Designing a minibinder for a DUF2147 protein

The starting design is a 64-residue minibinder that lays its second and third helices and a trailing loop against the target, a DUF2147 domain-containing protein from Rhodobacterales.

Target: MTRFAVISAIWMAAPGALQAEAILGTWLTGPDNKSQVAHMRIKRCGPAICGTVLRAFDKSGQPVTTPNVGKQVIWDVTPDGQGVYRGKVLLPLYKTVVDGMFDVSGDRLTLKGCLGPVCKSQSWTRVE

Starting design: SEEEAEAVAREAEELLAELRAQGLYEEARQAEAAMRTIGPGNPRLLQIAIDMLRQDKLGVNEVI

A model of the two together, with the target as the first chain:
């Protein structure tokens, strides 16, 4: 019954397809200095991963329109193992780029951004 | 300008003193490192670093 061994080998080849990255999806950001939050969409952008501000909300939960809505503020994100990702993050208020480390654990994402030796963190929660 | 660089350096010194007085020693070490490595040669960048240290939050969703 040599046909069954061949079928098993074919099965092993198929699972080499796509595996989703844990960072992909839509995330609710932490609040900014105006108590505004945003939905950050994280998706594949060619060989890397990028992030775009989908929409923003004020402290009352009402939608706000800002120049940053629709803007790609995260790019060149690549996996660094163990649910960790690294890439570039634009801070729109300062028009400056920081190095970002994204630590994804289930429905929580911790973003650590560094400008030289100065680092700050923000926690995001998954929307979808 | 050189005047702006000196003003930012003074603000950084004030922040450093505040952080030490509050027992925020990791933040104080970061402020010292920023003053040394960024320094007066890039006052805009030093100002951004100081502003980040004064805030609890990373401003990736800063509006405006």

The binder's third helix meets a hydrophobic patch formed by target Leu91, Tyr94, Leu115 and Val118, while its loop reaches target Asn33, Leu111 and Trp124. Nothing here has been made or tested, so every structure and outcome is a prediction. Each candidate mutates the working design, meaning the best binder so far, and is compared with it.

1. Thr37 lightly contacts target Pro117, and Val63 grazes target Asp32 and Asn68. Could you say whether Thr37 to Ser with Val63 to Tyr is favourable? Result: No, it is predicted to be strongly unfavourable. Tyr63 meets target Lys34 and Ser37 stays near target Pro117, but binder Gln30 loses its hydrogen bond to the backbone of target Cys119. That loss may matter, though neither mutation can be blamed alone.

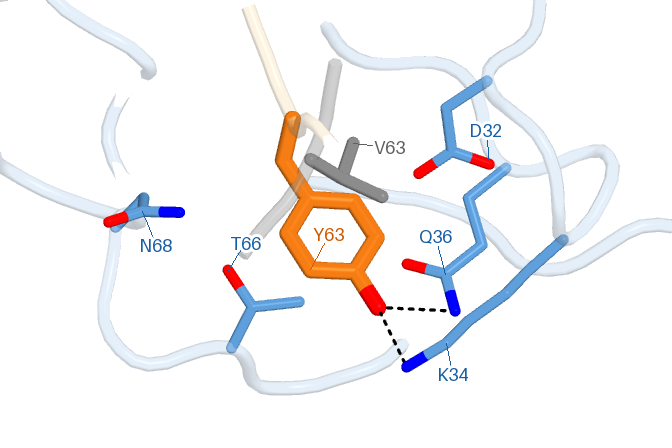
Val63 to Tyr near target Asp32, Lys34 and Asn68, with the old side chain gray, the new one orange and target residues blue. Each close-up shows one of several predicted models, with close polar atoms joined by dashes; the text counts only contacts that most of the models share.

2. Met52, in the third helix, rests against target Leu91, Leu115 and Val118. Is Met52 to Phe an upgrade? Result: No, it is a predicted downgrade. Phe52 keeps those partners and adds target Tyr94 and Lys120. Despite the extra contacts, a rigid ring probably fits this patch less comfortably than flexible methionine.

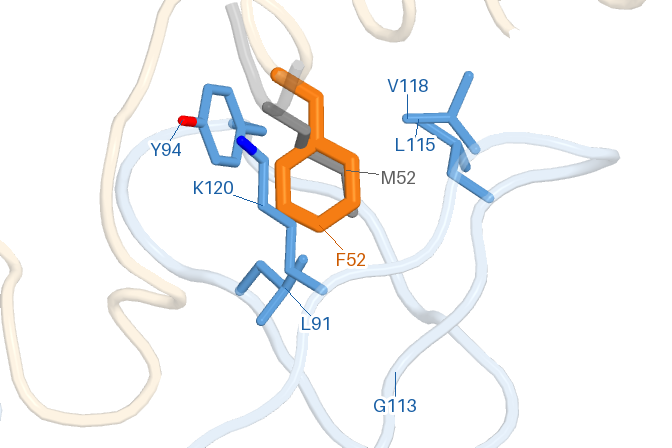
Met52 to Phe among target Leu91, Tyr94, Leu115 and Val118.

3. Ala49, in the third helix, touches target Val118, while loop residue Gln55 hydrogen-bonds to target Asn33 and, through its backbone, target Lys120. True or false: Ala49 to Leu with Gln55 to Ser would outperform the working design. Result: False, it is expected to underperform badly. No reliable pose emerges, so contacts cannot explain why. Leucine may crowd the helix face, or serine may be too short to replace glutamine.

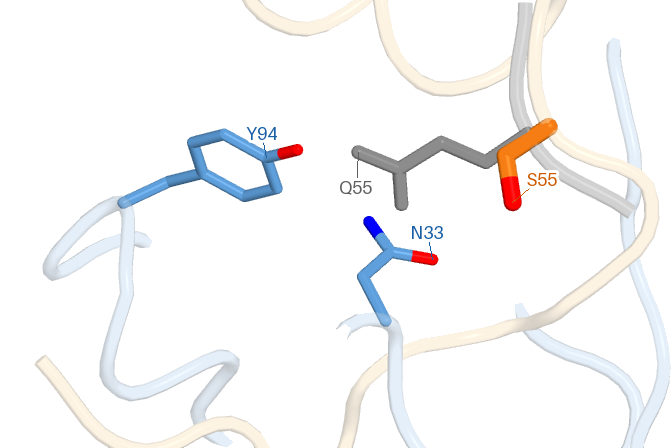
Gln55 to Ser beside target Asn33 and Tyr94.

4. Ile48, in the third helix, lies against target Tyr94, Thr96 and Leu115. Would you call Ile48 to Val favourable? Result: Yes, it is predicted to be favourable, and Val48 joins the working design. Valine keeps the same partners with one carbon fewer, which may let the helix settle more easily.

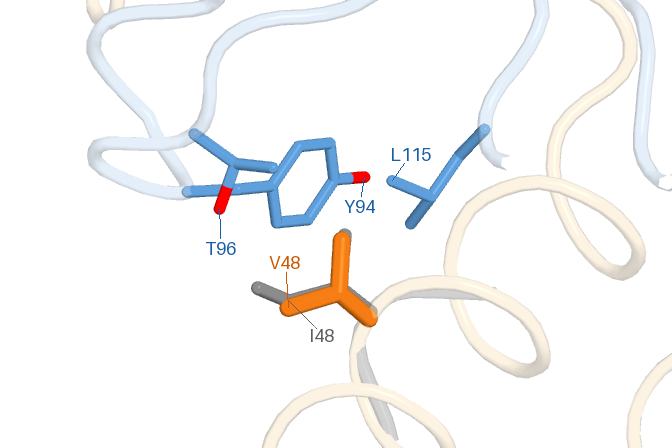
Ile48 to Val beside target Tyr94, Thr96 and Leu115.

5. Glu14, in the first helix, has no lasting target contact, and terminal Ile64 touches target Ala38. Is Glu14 to Arg with Ile64 to Lys an upgrade? Result: Yes, it is a predicted upgrade, and both mutations carry forward. Arg14 still lacks a steady partner, while Lys64 brushes target Lys34 and Leu93. Binder Met52, Lys57 and Val60 gain contacts with target Tyr94, Asp32 and Thr29, respectively. The loop may sit better, but neither mutation is tested alone.

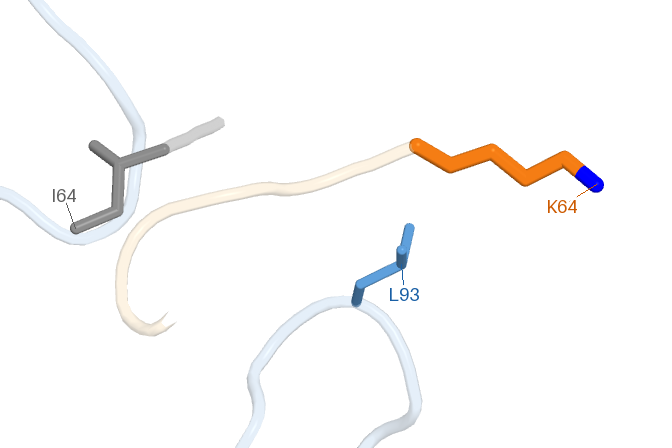
Ile64 to Lys near target Leu93.

6. Gln30, in the second helix, touches target Pro117 and Val118 and hydrogen-bonds to target Cys119. Loop residue Val60 contacts target Thr29, Met40 and Trp124. True or false: Gln30 to Glu with Val60 to His would bind better. Result: False, predicted binding is far worse. The pose shifts, and neither new residue holds a contact. Glutamate lacks glutamine's hydrogen-bond donor, and polar histidine may suit valine's largely nonpolar site poorly; either could be responsible.

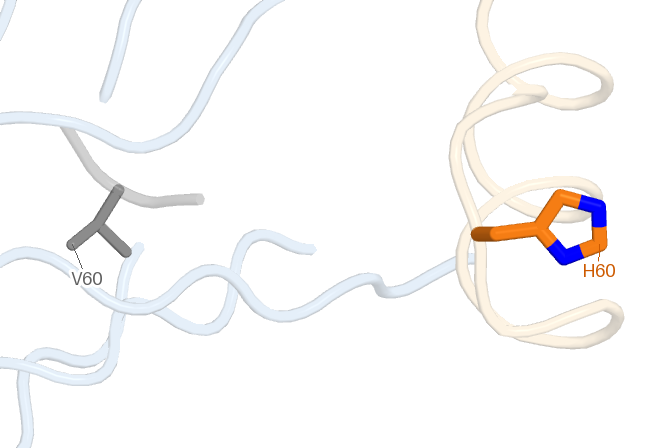
Val60 to His, with the old binder overlaid on the new pose.

7. Gln55 hydrogen-bonds to target Asn33 and Lys120, while nearby Lys57 touches target Asp32 and bonds through its backbone to target Asn33. Is Gln55 to Met with Lys57 to Arg favourable? Result: No, it is computed to be unfavourable. Met55 keeps its backbone bond and meets target Tyr94, which binder Met52 releases. Arg57 touches target Pro31 and bonds to the backbone of target Asp32. Losing the bonds to target Asn33 may outweigh these gains.

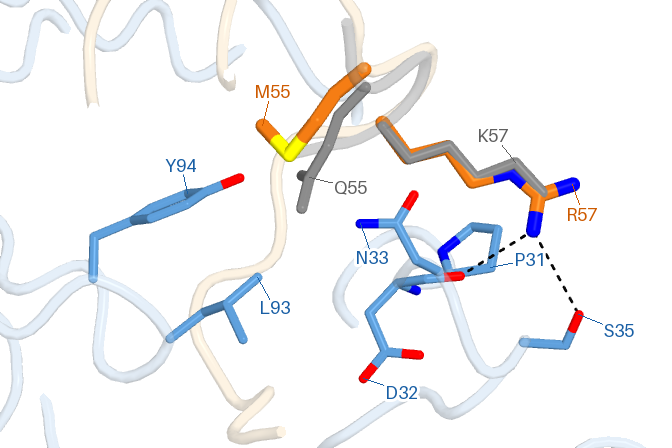
Gln55 to Met and Lys57 to Arg near target Pro31, Asp32, Asn33 and Tyr94.

8. In the loop, Asp56 grazes target Asn33, Leu58 contacts target Leu91, Leu111, Lys120 and Gln122, and Val60 meets target Thr29, Met40 and Trp124. Is combining Asp56 to Phe, Leu58 to Ser and Val60 to Ser an upgrade? Result: No, it is a large predicted downgrade. The binder shifts, Phe56 only skims target Lys120, Ser58 disengages, and Ser60 bonds to the backbone of target Asn33. Small polar serines probably cannot replace the hydrophobic anchors.

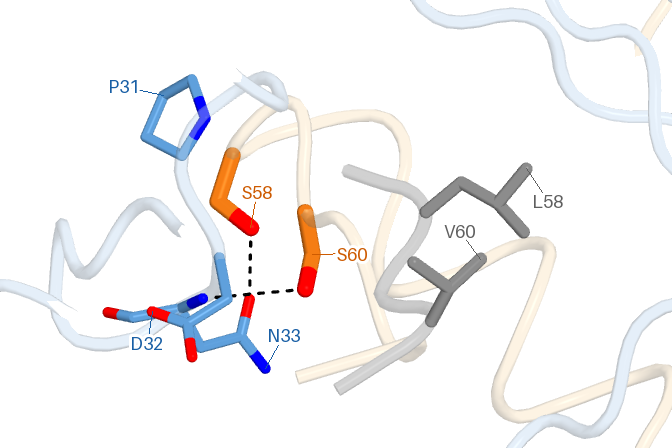
Leu58 to Ser and Val60 to Ser near target Pro31, Asp32 and Asn33.

9. Ala34, in the second helix, brushes target Pro117 and Val118, while Val48 contacts target Tyr94, Thr96 and Leu115. True or false: Ala34 to Arg with Val48 to Ala would outperform the working design. Result: False, it is predicted to fall far behind. With no dependable pose, the cause is uncertain: arginine may be too bulky, or alanine too small to cover the patch.

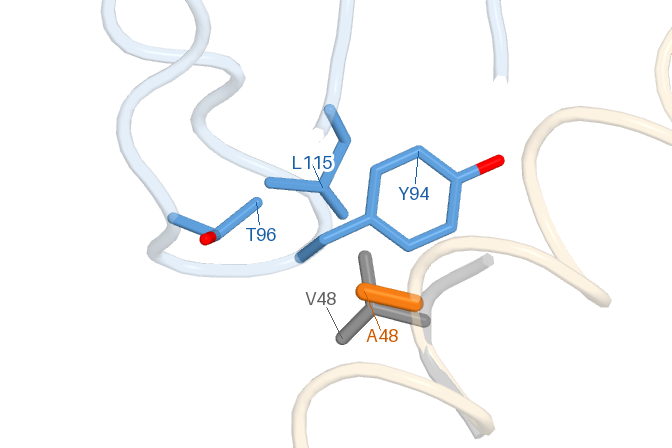
Val48 to Ala beside target Tyr94, Thr96 and Leu115.

10. Ala33, in the second helix, sits against target Pro117. Could you say whether Ala33 to Phe is favourable? Result: No, the prediction is strongly unfavourable. Phe33 finds no lasting partner, target Pro117 meets binder Ala34 and Thr37 instead, and binder Gln30 loses its hydrogen bond. The ring seems too large for this close approach.

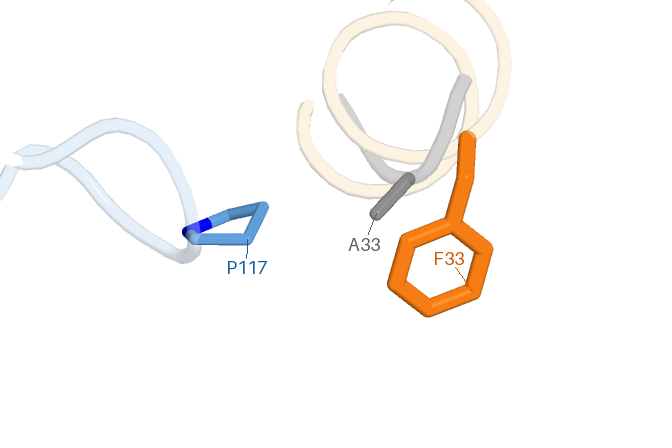
Ala33 to Phe near target Pro117.

11. Ala34 lightly contacts target Pro117 and Val118, as Asp56 does target Asn33. Is Ala34 to Met with Asp56 to Glu an upgrade? Result: No, this candidate is a modelled downgrade. Met34 presses against target Val118, and Glu56 keeps the same faint contact as aspartate. The contacts do not explain the decline.

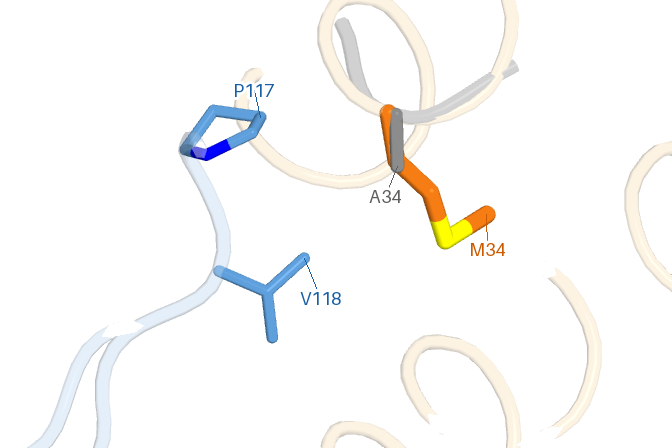
Ala34 to Met beside target Pro117 and Val118.

12. Asp56 only skims target Asn33. True or false: Asp56 to Leu would outperform the working design. Result: False, it is expected to underperform. Leu56 merely grazes target Asn33 and Lys120, so it may leave a hydrophobic side chain exposed with little in return.

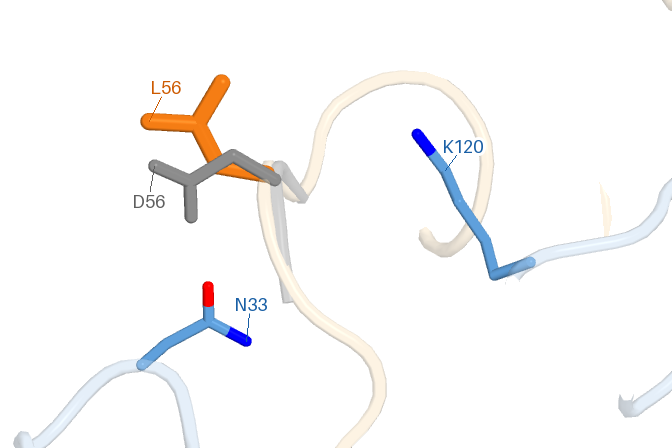
Asp56 to Leu near target Asn33 and Lys120.

13. Along the loop, Asp56 brushes target Asn33, Asn61 touches target Ala38 and hydrogen-bonds to target Thr66, and Val63 contacts target Lys34 and Pro67. Are Asp56 to Pro, Asn61 to Thr and Val63 to Ser favourable together? Result: Yes, they are predicted to be favourable, and all enter the working design. Pro56 makes only light contact. Thr61 meets target Ala38 and Val53, its backbone bonding to target Asn68, while Ser63 keeps a backbone bond to target Lys34. Binder Gln55 loses its bond to target Asn33, so that bond appears dispensable here. Proline may stiffen the loop and threonine's methyl group may improve packing, but the credit cannot be divided.

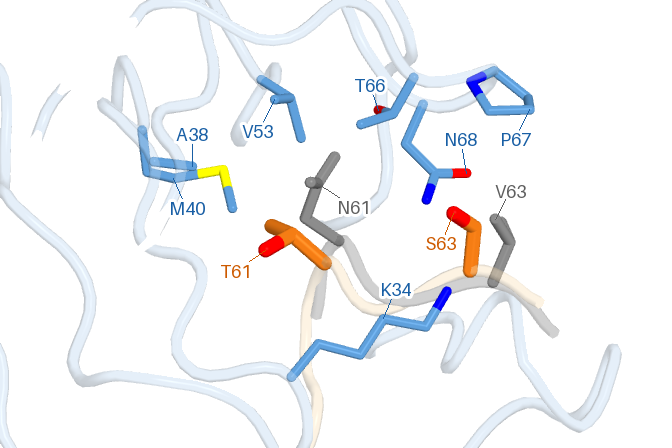
Asn61 to Thr and Val63 to Ser near target Lys34, Ala38, Val53 and Asn68.

14. Gln55 and, more faintly, Pro56 contact target Asn33 and Lys120, while Thr61 meets target Ala38, Val53 and Asn68. Is combining Gln55 to Met, Pro56 to Ala and Thr61 to Asn an upgrade? Result: No, it is a steep predicted downgrade. Met55 again meets target Tyr94 as binder Met52 loses it. Ala56 makes a backbone bond to target Asn33, and Asn61 trades target Val53 for a bond to target Thr66. A looser loop or disturbed packing could be responsible.

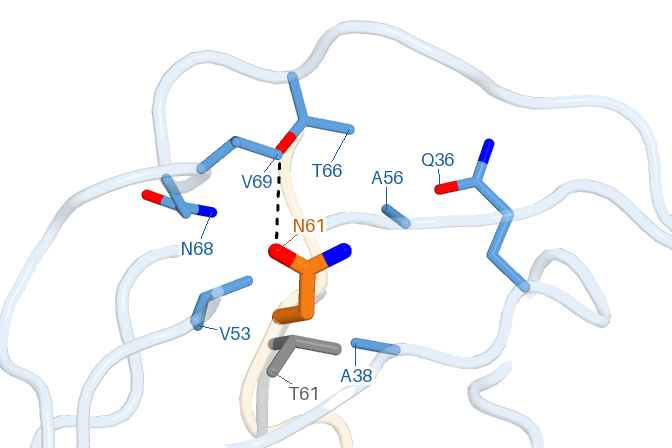
Thr61 to Asn among target Ala38, Val53, Thr66 and Asn68.

15. Gln30 bonds to target Cys119, Met52 covers the hydrophobic patch, and Thr61 touches target Ala38 and Val53. True or false: Gln30 to Tyr, Met52 to Trp and Thr61 to Leu together would bind better. Result: False, predicted binding is much poorer. The candidate cannot be placed reliably. Enlarging three interface residues at once may simply spoil the fit.

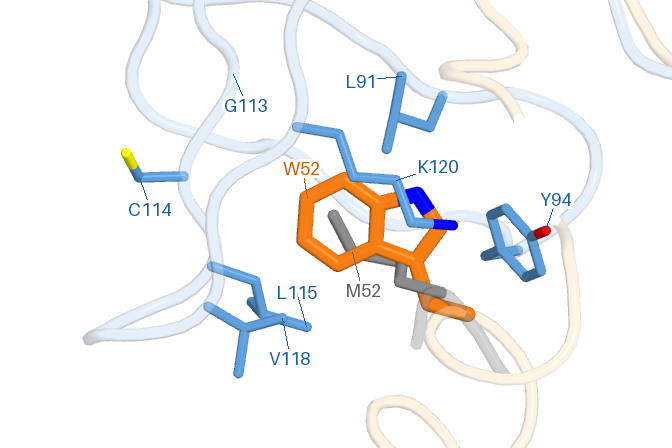
Met52 to Trp near target Leu91, Tyr94, Leu115 and Val118.

16. Met52 nestles among target Leu91, Tyr94, Leu115 and Val118. Would you call Met52 to Trp favourable on its own? Result: No, it is computed to be highly unfavourable. Trp52 keeps these partners and adds target Lys120, but binder Val48 loses target Tyr94 and Leu115, and binder Leu58 loses target Leu91. The large ring probably displaces its neighbours, consistent with the milder penalty for the smaller phenylalanine.

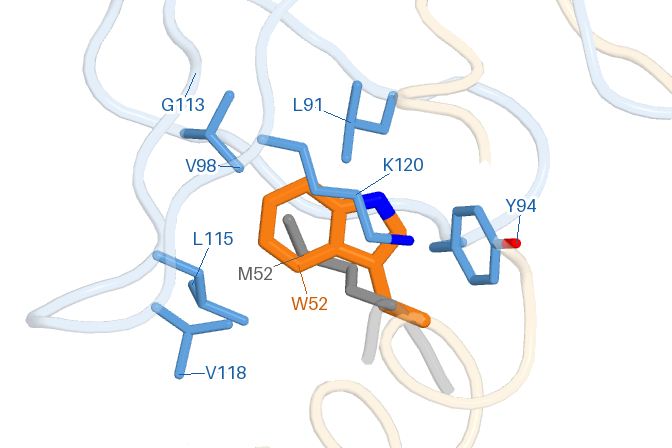
Met52 to Trp among target Leu91, Tyr94, Leu115, Val118 and Lys120.

17. Leu53, in the third helix, touches target Val118. Loop residue Glu62 hydrogen-bonds to target Asn33 and Leu93, while lying near the like-charged target Asp32. Is Leu53 to Tyr with Glu62 to Val an upgrade? Result: No, it is a large predicted downgrade, without a trustworthy pose. Valine removes the like charge but cannot form side-chain hydrogen bonds, and tyrosine may crowd the helix; either could contribute.

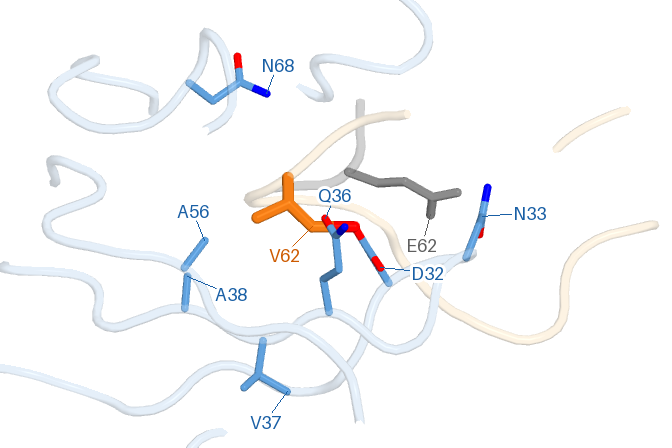
Glu62 to Val near target Asp32, Asn33 and Asn68.

The best design is candidate 13, which is predicted to bind far better than the start. It carries Glu14 to Arg, Ile48 to Val, Asp56 to Pro, Asn61 to Thr, Val63 to Ser and Ile64 to Lys.

Final design: SEEEAEAVAREAERLLAELRAQGLYEEARQAEAAMRTIGPGNPRLLQVAIDMLRQPKLGVTESK

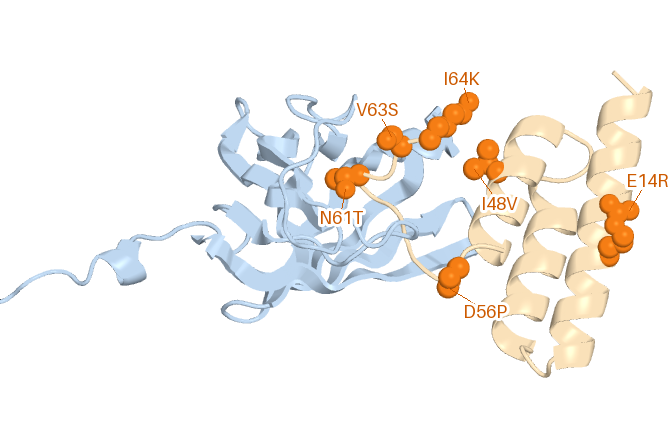
The final complex, with the target pale blue, the binder pale orange and side chains that differ from the start as orange spheres.

The predictions favour moderately sized nonpolar side chains over the target's hydrophobic patch: valine at binder position 48, the only gain isolated by a single mutation, and flexible methionine at 52. On the second helix, they favour a small Ala33 against target Pro117 and the amide of Gln30 at the backbone of target Cys119.

In the binder's loop, they favour hydrophobic anchors at Leu58 and Val60, polar Gln55 and Glu62 beside target Asn33, and Pro56, Thr61 and Ser63 as a set, though this evidence comes from combined mutations. They discourage aromatic rings at binder positions 33 and 52, leucine at 56, and polar replacements for the anchors. Added contacts alone do not ensure better predicted binding; a side chain also seems to need to leave its neighbours in place.